# Side-chain replacements in a minibinder against a SprT-like protein

The target was a SprT-like domain-containing protein from Micrococcales, possibly a single domain of it: MTSLEKSDSSVTNAQIEQMALELFQAHGVINYSFGFDRAIRRAGQCDYSKKRITLSKHFVATADLDQIHQVLLHEVAHALVGRSVGHGRLWKQQASLLGYRHEKLDGGVIAESSAKYLGECTAGHKHYRMRRPSSVLSCKLCAPSFSRSHLISWRAI

The starting design was a minibinder of 91 residues: MSKRDVILDSIGFGIKLLARFLKIPEEDVERLKRRLRELAKLLGDPERFKKFADEILKEMLRIARNAKGGTERFKRSFMRIIRAVRERVKQ

Modelled complex:
């Protein structure tokens, strides 16, 4: 079936999973699985015990490919340096080497750990931003185009 | 792990995205894979590595721009990822 998505539509969950697995393979993150979770305060997680990297379904609902790639690099860096390293500097160096940008989240969907604002639509979907949006936004999970029925309310977190 | 090793990994990842999500011709995929293997032989020659890596990345951008698969949004995000790798190659 031909996609009828708008040019700004997010990628599908199946595409995200495949991209994550290819990224793990490309960077030598062996024995890690990928999944989605329901976290509302973080965009991704690396579980060293289970060797599992997850992305928040709330984050991916509004993220584009580049943003998803950035969060995945953040978690891949954790997997590569391991828990026993215990050095923030070593993780930062590894993440930067992979191309994680650390600071380019203004005005878009960001990792929950970096978010300063939480948005919630009338259906309860969560959205995360570094800055309070200057215009009224509606939830793309509820409807792909702007809809006054699905407005997002923002609060500082 | 060295910067050049990571660049190799990033190019490998990009080739897989081109093949799987942009559905580029198999001959282009095989050519890019061959060029990646040749790039790996240049790990000990930083100047030749840098130049050849950039040439591969430019080819990947051209192929992505002309690909018949994927949405325009997906292509644009992919090209942004590849351009970022190019910037790291220049550093």

The site consisted mainly of target helices and their neighbouring loops. Binder helix 1 lay along the target stretch from Gln15 to Ala26 and also reached Leu97 and Leu98. Binder helix 4 covered target Leu65 and His69, beside the acidic Asp64 and Asp66.

All structures and changes in binding described here were predicted, not measured. Each step was compared with the reference, meaning the best design up to that point.

## The helical faces over target Met19 and Leu65

Step 1. For this binder, F21Y with R80L was predicted to hinder binding severely. Binder Phe21 had rested against target Gln15 and Gln18, while binder Arg80 had formed a salt bridge with target Asp64 and touched Asp66. The pair added a hydroxyl and removed a positive charge, but the variant could not be placed reliably, and neither replacement could be singled out. The starting design remained the reference.

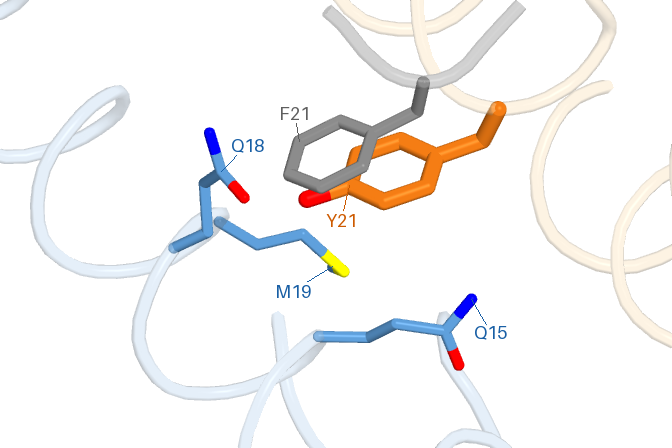
F21Y is shown with the old side chain in gray, the new one in orange, and target Gln15, Gln18 and Met19 in blue. These views use one predicted model apiece and draw its polar contacts as dashes; a bond that most other predictions lack is treated as absent in the text.

Step 2. The takeaway for F13N was that predicted binding deteriorated sharply. The ring of binder Phe13 had nestled among target Met19, Glu22, Leu23 and His69. Asparagine is smaller and polar, so it probably could not fill this largely nonpolar space. No dependable binding geometry emerged, and the replacement was dropped.

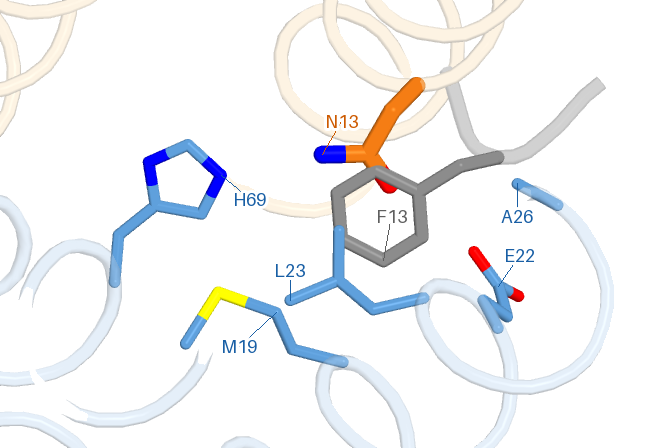
F13N is shown with target Met19, Glu22, Leu23, Ala26 and His69.

Step 3. What was modeled here was F13M with S77Y, and it appeared to impair binding greatly. Methionine put a flexible chain in place of the Phe13 ring, while tyrosine added bulk where binder Ser77 had met target Leu65. Either could have spoiled the fit, and the complex was too uncertain to say which. Neither was kept.

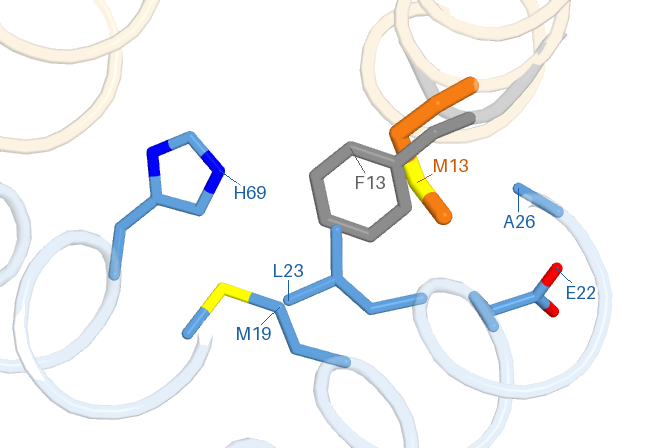
F13M appears among target Met19, Glu22, Leu23, Ala26 and His69.

Step 4. R73H together with I81H weakened predicted affinity considerably. Binder Arg73 had made a salt bridge with target Asp8, and binder Ile81 had lain against target Leu65 and His69. Histidine is polar and mostly uncharged, so it reproduces neither chemistry. The variant had no trustworthy placement from which to separate the effects and was set aside.

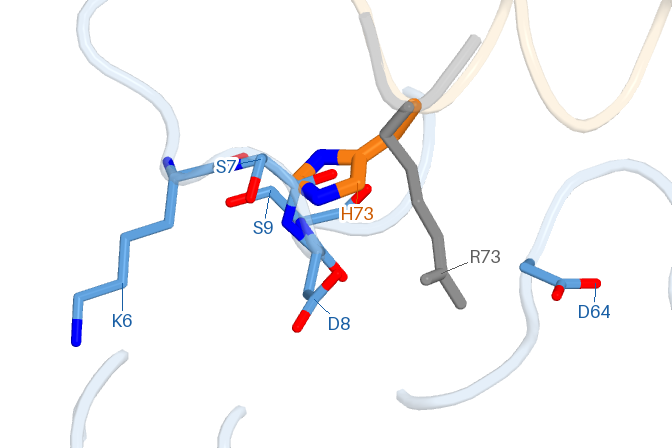
R73H, with the variant laid onto the earlier design's pose, is shown near target Ser7, Asp8, Ser9 and Asp64.

Step 5. For this binder, I81M alone was computed to hinder binding strongly. Methionine is hydrophobic too, which suggested that target Leu65 and His69 suited the compact, branched shape of isoleucine. The binder's position was too doubtful to confirm this, and Ile81 stayed.

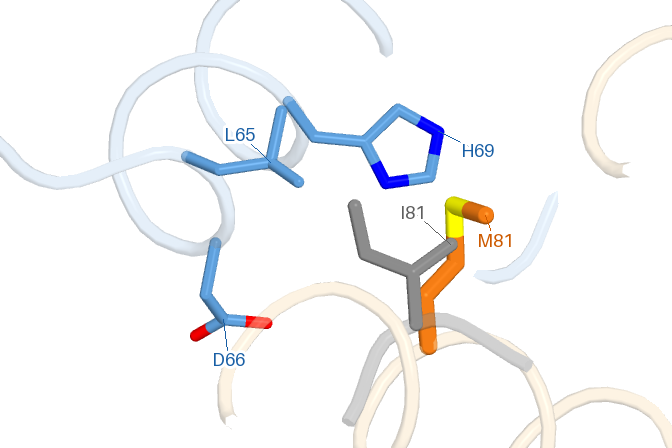
I81M is shown beside target Leu65, Asp66 and His69.

## The polar rim at target Arg101 and Gln15

Step 6. The takeaway for A84D was that predicted binding improved. Binder Ala84, on helix 4, had made no consistent contact, whereas aspartate formed a salt bridge with target Arg101. It also came near the like charge of target Asp66, but the attraction apparently outweighed that repulsion. This variant became the reference.

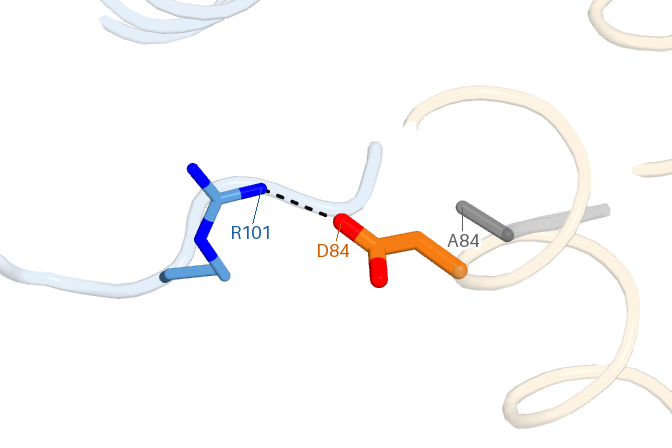
A84D is shown with target Arg101.

Step 7. The replacement modeled next was R20I, and it appeared to enhance binding greatly. Binder Arg20, on helix 1, had touched target Gln18 and paired with the charge of Glu22. Isoleucine gave up that salt bridge but lay against both Gln15 and Gln18, and its backbone hydrogen-bonded to Gln15.

Elsewhere, binder Phe21 gained contact with target Val11 and Leu65, binder Phe74 left Leu65, and binder Arg73 gained a hydrogen bond to the backbone of target Thr62. The shorter side chain may have let the binder settle more snugly. R20I joined A84D in the reference.

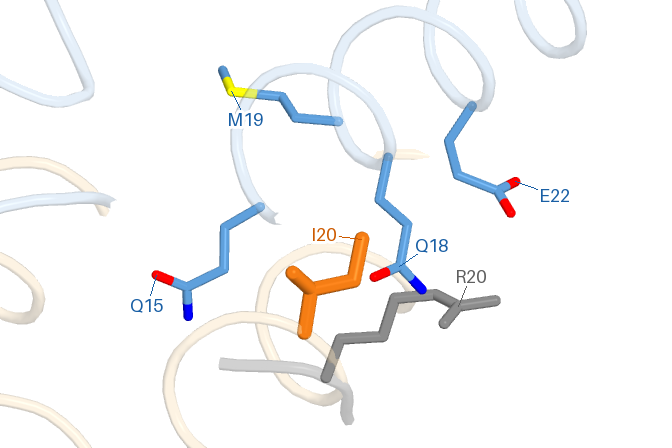
R20I appears alongside target Gln15, Gln18, Met19 and Glu22.

## The nonpolar middle of the interface

Step 8. F13Y weakened predicted affinity markedly. Tyrosine kept the contacts of binder Phe13, added target Ala26 and hydrogen-bonded to the backbone of target Met19. Binder Lys16 gained a salt bridge with target Glu22, but binder Ile20 no longer lay against target Gln15, and binder Arg73 lost target Thr62 and Asp64. Accommodating the hydroxyl and stripping it of water may have cost more than the new bond returned. Phe13 was retained.

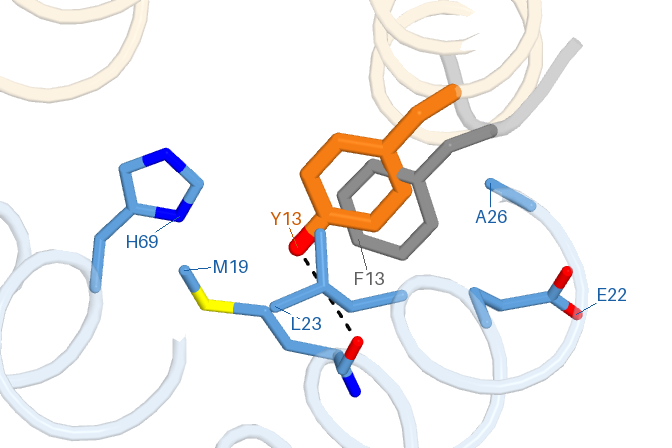
F13Y is shown amid target Met19, Glu22, Leu23, Ala26 and His69.

Step 9. For this binder, F21W was predicted to hinder binding. Binder Phe21 had contacted target Val11, Gln15, Met19 and Leu65, of which tryptophan kept only Met19 and Leu65. Binder Ile20 and Arg73 also lost contacts, although Lys3 and Phe74 gained some. The larger ring probably fitted less well, and the reference stood.

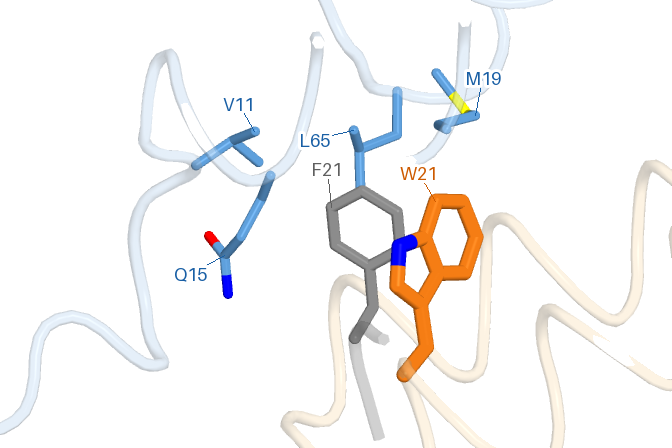
F21W is shown with target Val11, Gln15, Met19 and Leu65.

Step 10. The takeaway for I81M, now alongside A84D and R20I, was that computed binding again deteriorated steeply. Methionine still reached target Leu65 and His69 but lacked isoleucine's contact with Asp66, and contacts shifted along binder helix 1 as well. A similar result in both backgrounds supported the inference that shape mattered here. The replacement was discarded.

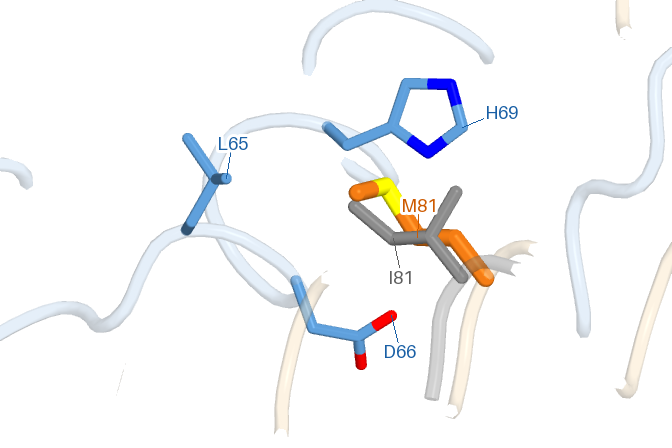
I81M appears next to target Leu65, Asp66 and His69.

## Binder helix 4 and the target loops

Step 11. What was modeled in this case was R73L with R88F, and it appeared to impair binding severely. Binder Arg73 had hydrogen-bonded to the target backbone at Ser9, Thr62 and Ala63, and binder Arg88 had done so at Leu97. Leu73 merely touched target Asp8, and Phe88 leaned on target Leu97. Nonpolar side chains cannot donate hydrogen bonds, which may explain the loss, though the share of each was unknown. Neither was carried forward.

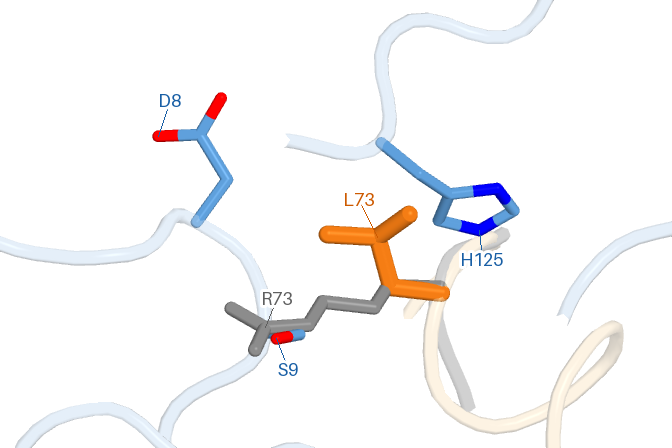
R73L, with the old binder laid onto the new pose, is shown near target Asp8, Ser9 and His125.

Step 12. I81F weakened expected affinity by a wide margin. Binder Ile81 had fitted against target Leu65, Asp66 and His69, but with phenylalanine no credible arrangement was found. The ring was plausibly too bulky for a space suited to isoleucine, which stayed.

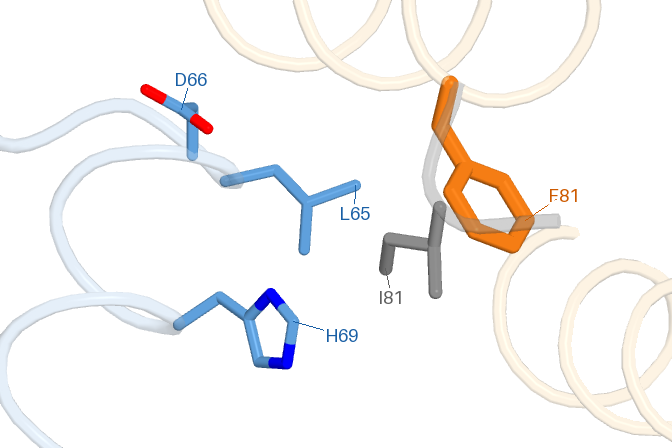
I81F is shown with target Leu65, Asp66 and His69.

Step 13. For this binder, R88L was predicted to hinder binding. Binder Arg88 had lain over target Gly99 while bonding to the backbone of Leu97, whereas leucine only grazed target Ser96 and Leu97. New polar contacts from binder Arg73 and Ser77 came with losses elsewhere. Arginine's reach and polar tip seemed useful at this edge, and it was kept.

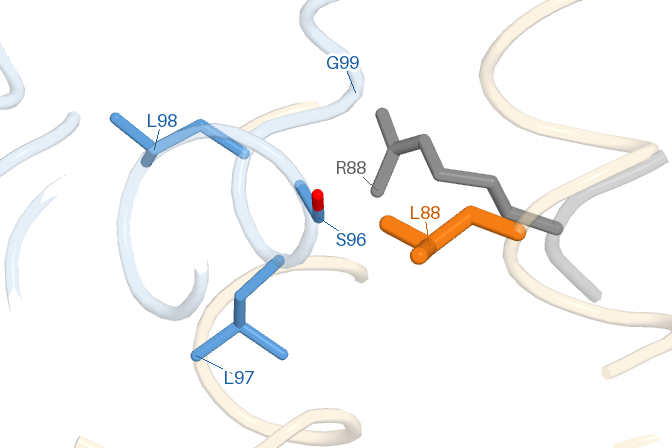
R88L appears beside target Ser96, Leu97, Leu98 and Gly99.

## The edges at target Ala26 and the amino terminus

Step 14. The takeaway for D9N with F74S was that predicted binding improved. On helix 1, binder Asn9 kept aspartate's contact with target Ala26 and added a hydrogen bond to its backbone, as an amide can donate where a carboxylate cannot. On helix 4, binder Phe74 had rested on target Ser10 and Val11, while serine only brushed Val11 and Leu65.

Binder Ser77 also gained contact with target Asp64 and a hydrogen bond to the Leu65 backbone, and binder Lys3 met target Leu97. The benefit could have come from the amide, from the room left by the ring, or from both. Both replacements entered the reference.

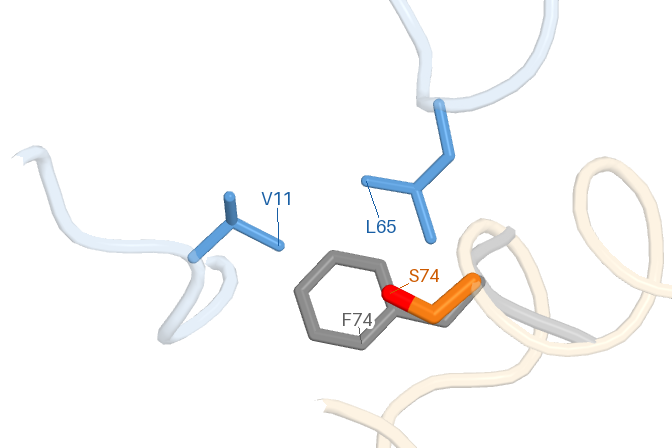
F74S, with the old binder laid onto the new pose, is shown with target Val11 and Leu65.

Step 15. The replacement modeled here was T71S, and it appeared to leave binding essentially unaffected. Binder Thr71, in a loop, had scarcely reached target Ser10, while serine hydrogen-bonded to target Asp8. Such a peripheral bond competes with water and probably added little. The reference was unchanged.

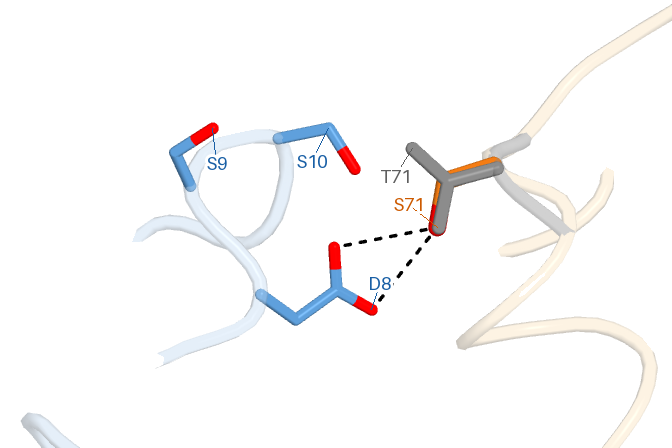
T71S is shown near target Asp8, Ser9 and Ser10.

Step 16. R73H on its own left predicted affinity about as it was. Histidine kept arginine's contact with target Asp64 and added Ser7, but lost the bond to the Thr62 backbone. Binder Ser77 also lost its bond to target Leu65 and its contact with Asp66. These interactions thus seemed dispensable, pointing to I81H as the likelier problem in step 4, although the background differed. The reference kept Arg73.

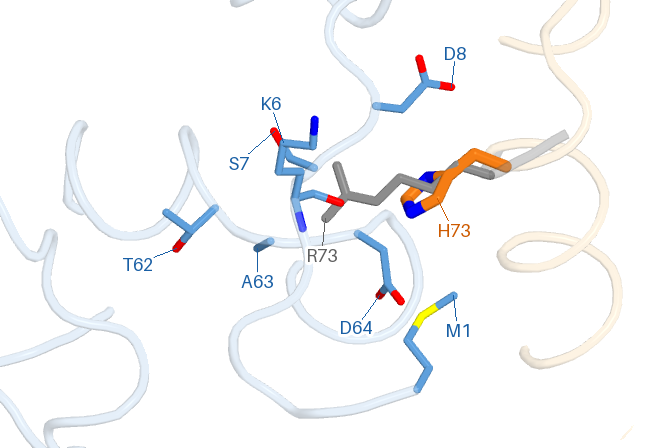
R73H is shown with target residues including Ser7, Asp8, Thr62 and Asp64.

## The interface as a whole

The best design was the variant from step 14, carrying D9N, R20I, F74S and A84D, and it was predicted to bind far better than the start.

Its sequence was: MSKRDVILNSIGFGIKLLAIFLKIPEEDVERLKRRLRELAKLLGDPERFKKFADEILKEMLRIARNAKGGTERSKRSFMRIIRDVRERVKQ

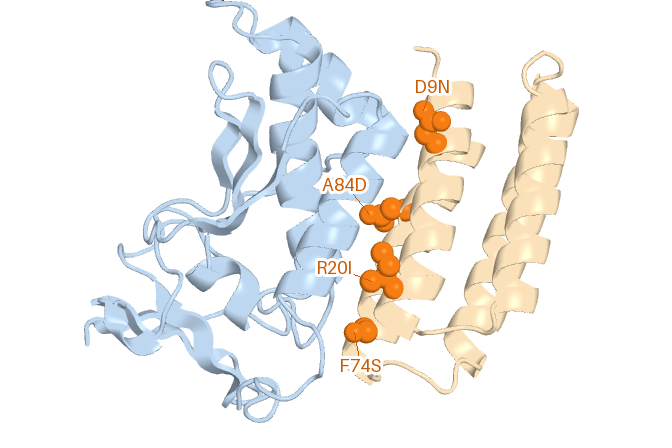
The whole final complex is shown with the target in pale blue, the binder in pale orange, and side chains that differ from the start as orange spheres.

The predictions favored a closely fitted nonpolar centre: binder Phe13 among target Met19, Leu23 and His69, binder Phe21 against target Val11, Met19 and Leu65, and the branched binder Ile81 on target Leu65 and His69. Beside these, isoleucine was preferred to arginine at binder position 20, against target Gln15 and Gln18.

At the rim, they favored an acidic side chain at binder position 84, facing target Arg101, and a long hydrogen-bond donor at position 88, reaching the target backbone around Leu97 and Leu98. Binder Asn9 and Ser74 were favored as a pair, while position 71 tolerated serine and position 73 histidine.

The predictions argued against asparagine or tyrosine at binder position 13, tryptophan at 21, methionine or phenylalanine at 81, and leucine at 88. In the centre, even chemically similar replacements were disfavored, which suggested that this target rewarded a matching shape more than added bulk or an extra hydrogen bond.